Substitutions in a nanobody against a Nonomuraea methyltransferase

The target is a class I SAM-dependent methyltransferase from Nonomuraea: LALHYVDDLDAVLAACRHCLSPGGRLLITVVHPVITSHEAHQSTEQARTDWVVDDYFHPGTRQRDWLGNTVTWHHRTIEDYVTALARAQFAITALRECPPRPDRFNGDMAALARRQRVPLFLLLAGSRA

The starting nanobody, numbered sequentially rather than by an antibody scheme: QVQLQESGGGSVQAGGSLRLSCVASGSIDDIMRMDWYRQAPGKQRELVAGIDILGSTVYGDFVKGRFTISRDNAKNTVYLQMDSLKPEDTAVYYCAAGPLEFDGRFTDYWGHGTQVTVSS

This is the structural model for those sequences.
Amino acid sequence: LALHYVDDLDAVLAACRHCLSPGGRLLITVVHPVITSHEAHQSTEQARTDWVVDDYFHPGTRQRDWLGNTVTWHHRTIEDYVTALARAQFAITALRECPPRPDRFNGDMAALARRQRVPLFLLLAGSRA
Amino acid sequence: QVQLQESGGGSVQAGGSLRLSCVASGSIDDIMRMDWYRQAPGKQRELVAGIDILGSTVYGDFVKGRFTISRDNAKNTVYLQMDSLKPEDTAVYYCAAGPLEFDGRFTDYWGHGTQVTVSS
Repeated sequence: LALHYVDDLDAVLAACRHCLSPGGRLLITVVHPVITSHEAHQSTEQARTDWVVDDYFHPGTRQRDWLGNTVTWHHRTIEDYVTALARAQFAITALRECPPRPDRFNGDMAALARRQRVPLFLLLAGSRA
Repeated sequence: QVQLQESGGGSVQAGGSLRLSCVASGSIDDIMRMDWYRQAPGKQRELVAGIDILGSTVYGDFVKGRFTISRDNAKNTVYLQMDSLKPEDTAVYYCAAGPLEFDGRFTDYWGHGTQVTVSS
């Protein structure tokens, strides 16, 4: 479930709750707020050496250039996601920031090292109360 | 819908180079990652290289620095530069697209494939 595209998060979570029995489980993933916070309109020609986190507490749309098009994401803080789940009457059962799995890199230690520098994904699990 | 069209395949002697291109068209807002896969006769498709909206790249083990995936900053095109080609690289190469990889690599769209043949 790719909630970083969603403008009306509360409406989506309410629909999920409606479709679940009490005790039903919801698992969501988003691009991590560390990644979505800074707006980038242009790809660089050079490999990045760092990741800039900016405007973290200003929720709203963010735009990125991809394949000659602008892709729009909705930035939310971790607290925003947790609070939205609580408002939709889900009890949070897990929160993961999903470090890279070394076995996915087939011994490419440079690629693994680059992926270990910042979190890319946020996973939240909840149960319907 | 997204359409993916490969080009650049052909025949080459071992040690040679080829550059594959994949042009994406249609609803490309729906894709966050572009990959190259290959399939030799009697074998399963295997990931060759991928690039995503965040600038991350991945390569199959067999690549060992010989291939480079890249994109044109202003176009709907992804490239695979293949150097130091070996006969075992002979396969149909497919462009593929899908969402960001999280706990699995899912492919929503496939191209038709382009043949690469490497002679000894």

Structures and outcomes are computed, not measured, so every verdict on binding is a prediction.

Assuming the binder acquires D52R and L54I in CDR2, the complex is predicted to be less stable. Binder D52 only grazes target W66, while L54 rests against target I35 and W73. The variant cannot be placed reliably, so either the long, charged arginine or the differently branched isoleucine could be responsible.

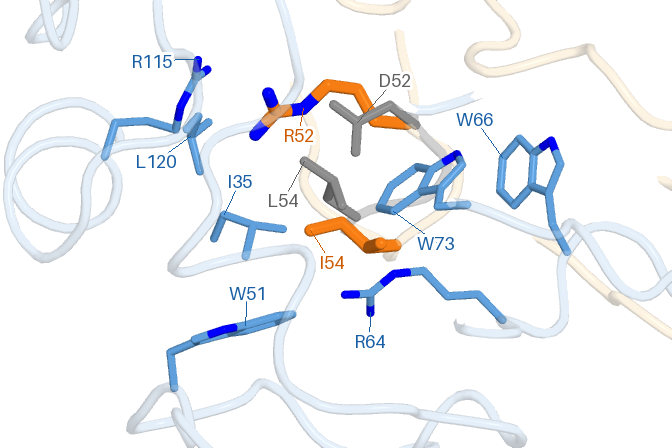
D52R and L54I overlaid on the earlier pose, with old side chains gray, new ones orange and target residues, including I35, W66 and W73, blue. Each close-up shows one of several predicted models, with close polar atoms joined by dashes; the description keeps to bonds found in a majority of the models.

The next round tries M34I in CDR1, and modeled binding rises. Like the methionine, the isoleucine lies against target W66 and L67, and binder I28 now reaches L67 too. A shorter, stiffer hydrophobic side chain may fit this patch more snugly. This variant becomes the working design.

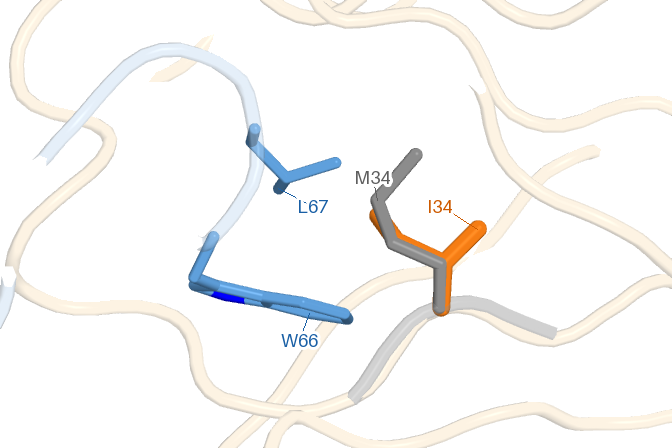
M34I beside target W66 and L67, with the old binder overlaid on the new pose.

With I53N in CDR2, the binder's hold is expected to loosen sharply. The isoleucine nestles among target R64, W66, V71 and W73, and the variant has no dependable pose. A polar amide is probably a poor partner for this largely nonpolar cluster.

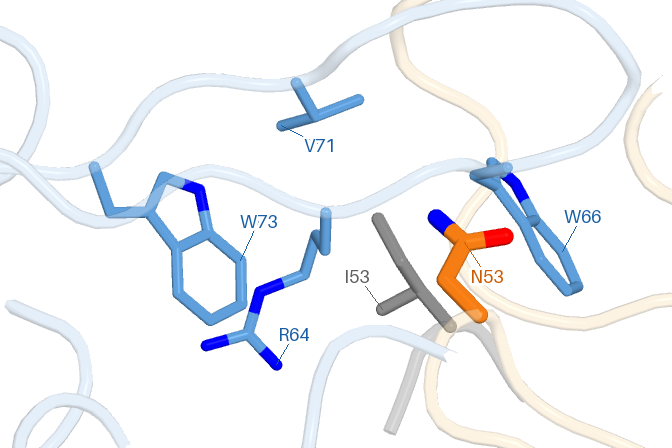
I53N overlaid on the earlier pose, among target R64, W66, V71 and W73.

If the binder takes R33H, T57D and R105H, one in each CDR, the complex is predicted to be about as stable as before. The pose shifts. Where binder R105 skimmed target R104, H105 makes a backbone hydrogen bond with it and leans on target F105 and A111, while binder Y37 gains a hydrogen bond to target D108. However, binder position 57 gives up its backbone hydrogen bond to target R114, and I28 leaves target N69. Gains and losses may cancel, and nothing is carried forward.

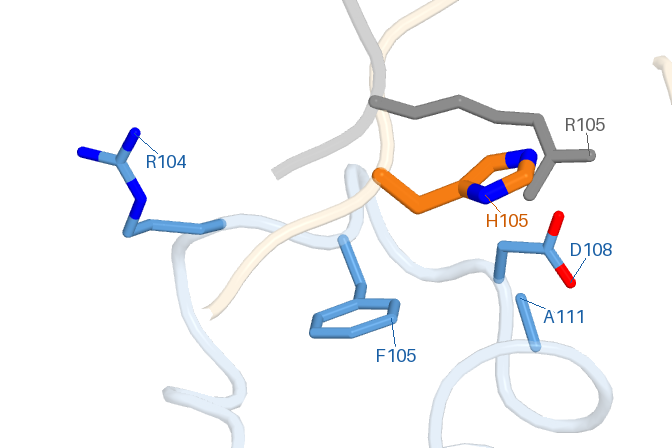
R105H near target R104, F105, D108 and A111.

Trying R33G in CDR1 with E101T and F102Y in CDR3 lowers computed binding. Binder position 33 stays marginal to target W66, and position 101 loses its faint contacts with target R115 and L120. Binder F102 sits against target T29, C98 and F121, whereas the tyrosine meets target C98 and R101. The CDR3 rearrangement may be costly, but no substitution is isolated.

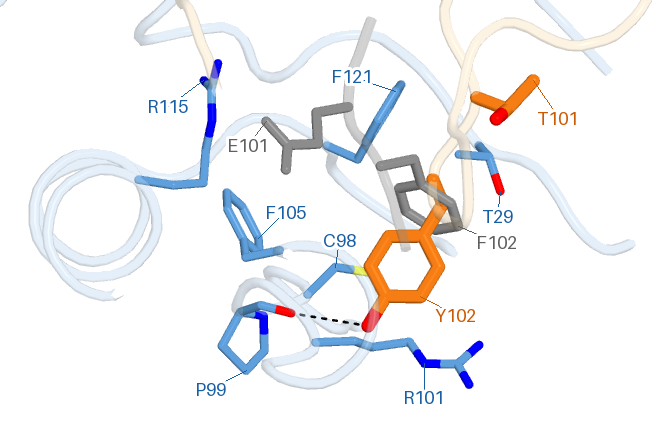
E101T and F102Y with target residues including T29, C98, R101 and F121.

With M32L, R33G and F102Y present, the modeled hold loosens greatly. In the working design, M32 touches target Y5 and F102 lies by target F121, but the variant yields no trustworthy pose for comparison. Glycine might make CDR1 too flexible, though that is conjecture.

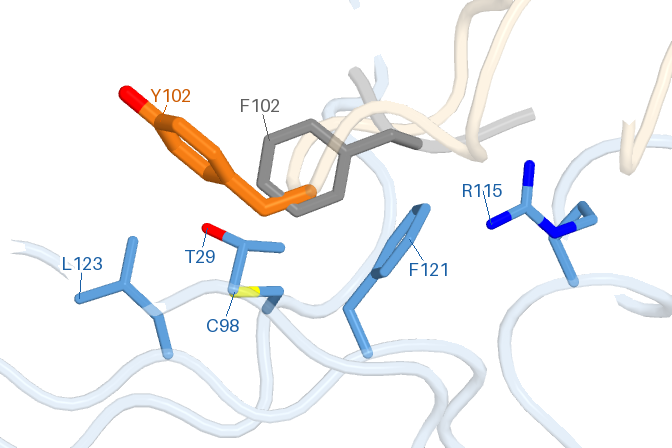
F102Y near target T29, C98, R115, F121 and L123.

Given I53Y in CDR2 and F106R in CDR3, the complex is expected to be less stable. Binder F106 has no lasting target contact, so suspicion falls on the tyrosine, which may be too bulky for the isoleucine's place by target W66 and W73. The pose is uncertain, however, and the arginine could act through loop shape.

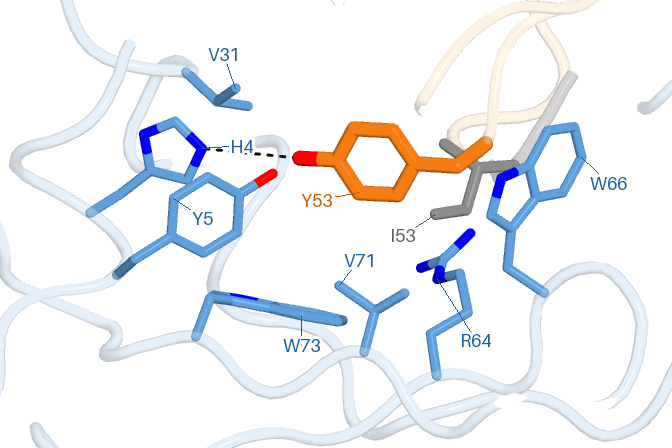
I53Y with target residues including R64, W66, V71 and W73.

This round tries I28D and R33G in CDR1, and predicted binding drops steeply. Binder I28 normally lies against target L67 and N69, where a carboxylate would be a poor neighbor for the leucine. Without a reliable pose, and with the glycine also present, that remains an inference.

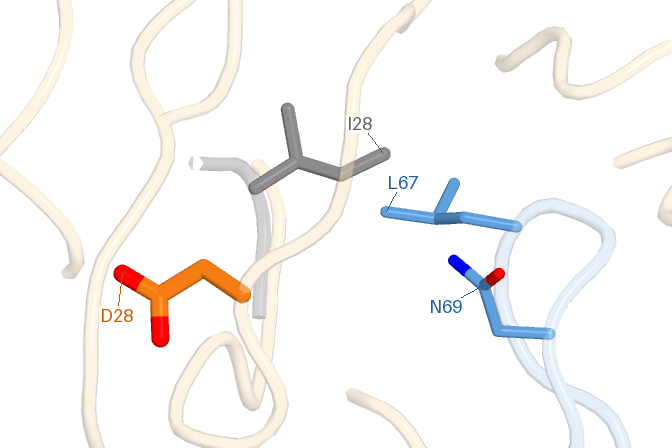
I28D beside target L67 and N69.

With R33I alone, the binder's hold is predicted to loosen. Both side chains merely brush target W66, so the local contacts explain little. Elsewhere, binder M32 gains contact with target W73 while T57 loses its backbone hydrogen bond to target R114, suggesting an indirect effect.

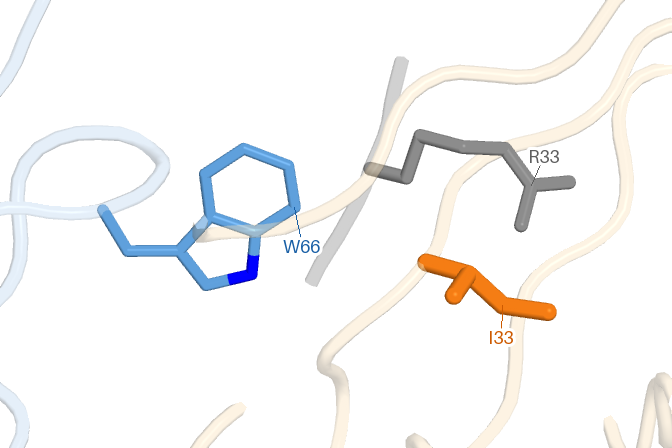
R33I beside target W66.

Assuming CDR1 acquires D29Y, I31D and R33Y, the modeled complex is far less stable. Binder D29 and R33 are peripheral, but I31 makes a backbone hydrogen bond to target W66 and rests on target L67. A charge there may be unwelcome, although the variant cannot be positioned well enough to tell.

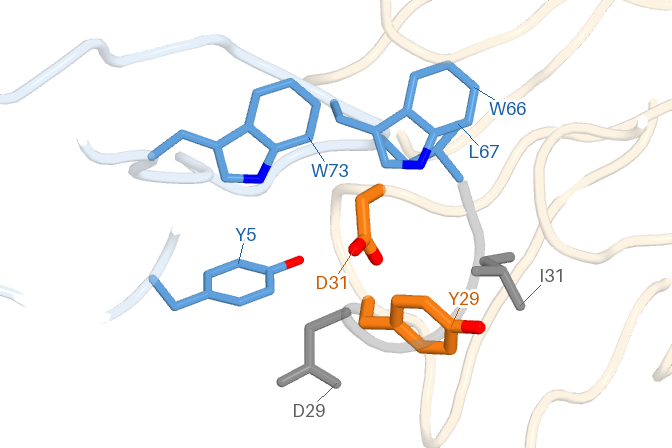
D29Y and I31D overlaid on the earlier pose, near target Y5, W66, L67 and W73.

Next come M32L, V58L and F102Y, one in each CDR, and computed binding rises. Binder V58 only skirted target A111 and R114, whereas the longer leucine settles against target F105 and D108. Binder L32 keeps just a light touch on target Y5, and Y102 trades the patch at target T29, C98 and F121 for glancing contacts with target R104, F105 and R115. The added reach at 58 is a plausible but unisolated cause. All three substitutions enter the working design.

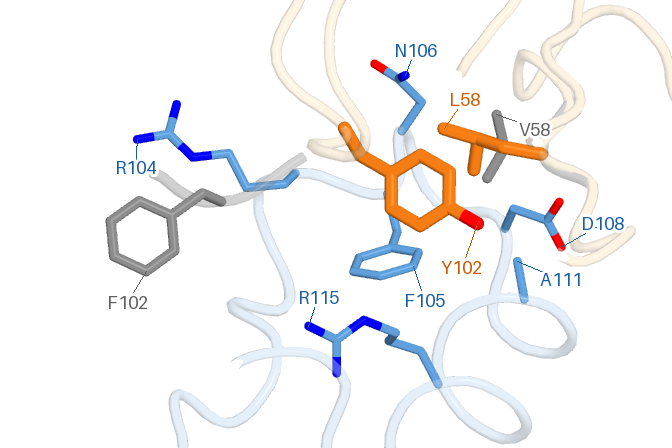
V58L and F102Y near target R104, F105, D108 and R115, with the old binder overlaid on the new pose.

Provided I31V in CDR1 and L100A and Y102T in CDR3 are present, the hold is expected to loosen greatly. All three shrink side chains, and alanine probably cannot reach target L120 and F121 as binder L100 does. No credible pose emerges to confirm this.

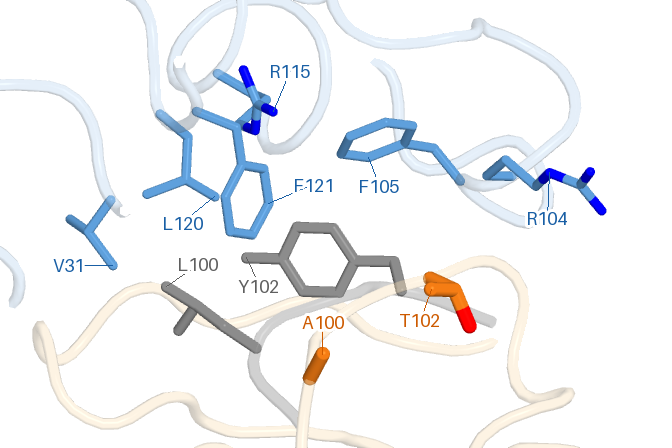
L100A and Y102T overlaid on the earlier pose, near target R104, F105, L120 and F121.

If the binder takes R33T in CDR1, S56E in CDR2 and D108K in CDR3, the complex is predicted to be more stable. Binder S56 had no persistent contact, but the glutamate forms salt bridges with target R48 and R114 and lies along target R115. Binder T33 still only grazes target W66, and K108 has no steady partner. Elsewhere, binder D103 gains a salt bridge to target R101. Charge pairing is the likeliest explanation, though the substitutions arrive together, and all three are kept.

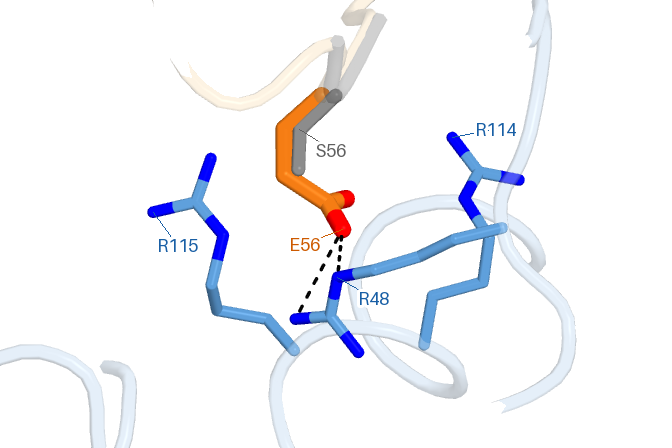
S56E among target R48, R114 and R115.

The following round tries I31H in CDR1 with G104R in CDR3, and modeled binding rises sharply. The histidine preserves the backbone hydrogen bond to target W66. Binder G104 hardly met the target's own R104, but the new arginine hydrogen-bonds to that residue's backbone. The binder's framework also gains contacts, with A24 on target L67, L47 on target N106 and N73 on target D65, while some loop contacts lapse, including I28 with target L67. The gain may reflect this broader seating, and neither substitution can claim it alone. Both join the working design.

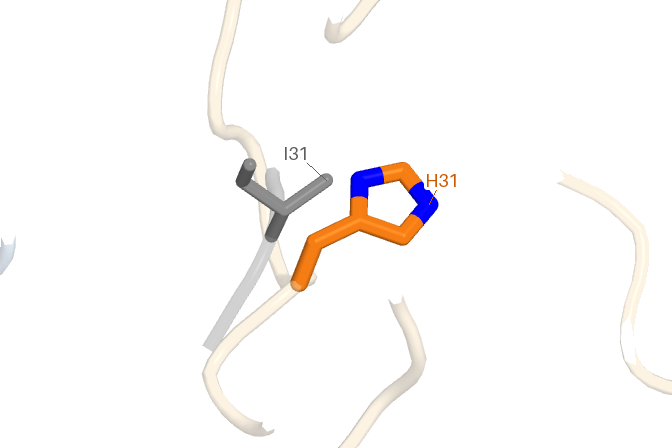
I31H, with no target residue close enough to be drawn.

With I51Y and L54Y in CDR2 and Y102W in CDR3, the predicted hold loosens drastically. Binder I51 and Y102 scarcely engage the target, but L54 fits against target I35, W51 and W73 and makes a backbone hydrogen bond to target R48. Larger rings may crowd the interface, though the variant's placement is unresolved.

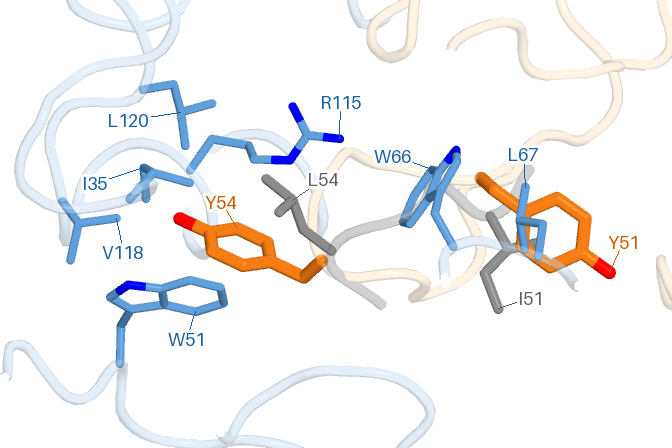
I51Y and L54Y with target residues including I35, W51, W66 and L67.

Assuming the binder acquires I34L in CDR1 and D52P in CDR2, the computed complex is far less stable. Leucine reshapes the side chain that rests on target W66 and L67. Binder D52 makes little contact, but proline could distort the loop carrying I53 and L54. There is no reliable pose to separate these possibilities.

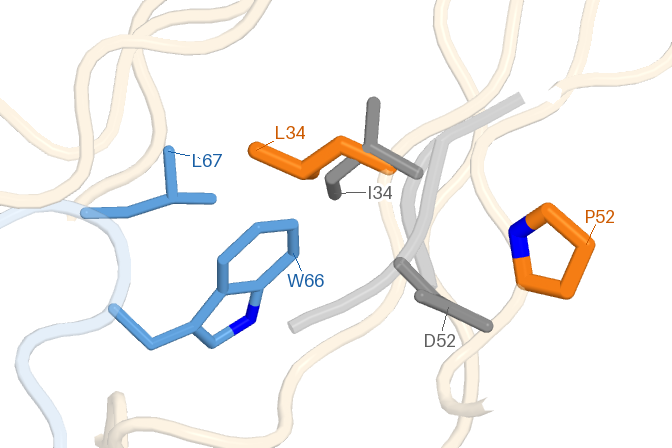
I34L and D52P overlaid on the earlier pose, beside target W66 and L67.

The best design overall carries I31H, M32L, R33T, M34I, S56E, V58L, F102Y, G104R and D108K. Its interface is modeled with confidence, and it is predicted to bind far better than the start.

Its sequence is: QVQLQESGGGSVQAGGSLRLSCVASGSIDDHLTIDWYRQAPGKQRELVAGIDILGETLYGDFVKGRFTISRDNAKNTVYLQMDSLKPEDTAVYYCAAGPLEYDRRFTKYWGHGTQVTVSS

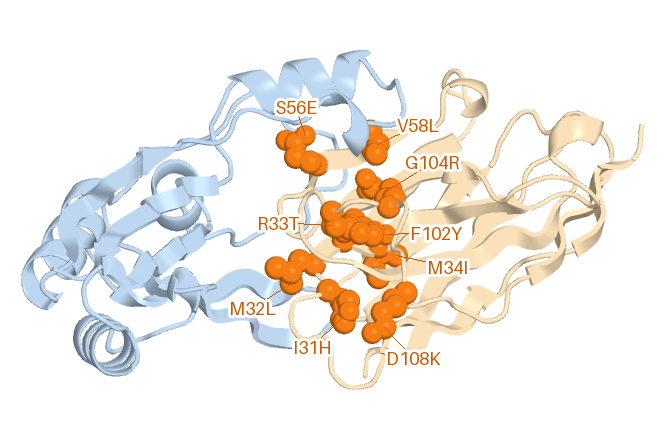
The final complex, with the target pale blue, the binder pale orange and side chains that differ from the start as orange spheres.

The predictions favor a binder that covers target W66, L67, V71 and W73 with medium-sized aliphatic side chains. Isoleucine at binder positions 34 and 53 has the cleanest support, from single substitutions, and I28 and L54 extend that surface. Binder framework residues A24, R71, N73, N76 and V78 gather around the same target stretch, while H31 holds target W66 through a backbone hydrogen bond.

Around the target's arginines, the models favor acidic partners, with binder E56 pairing with target R114 and binder E101 with target R115. They also favor leucine at binder 58, against target F105 and D108, and arginine at binder 104, reaching the target backbone, although the changes at 56, 58 and 104 appear only in combinations.

The predictions argue most directly against asparagine at binder 53 and isoleucine at 33. More tentatively, since these come in groups, they disfavor aspartate at 28 or 31, glycine at 33, arginine or proline at 52, tyrosine at 51, 53 or 54, and trimming the CDR3 side chains at 100 and 102.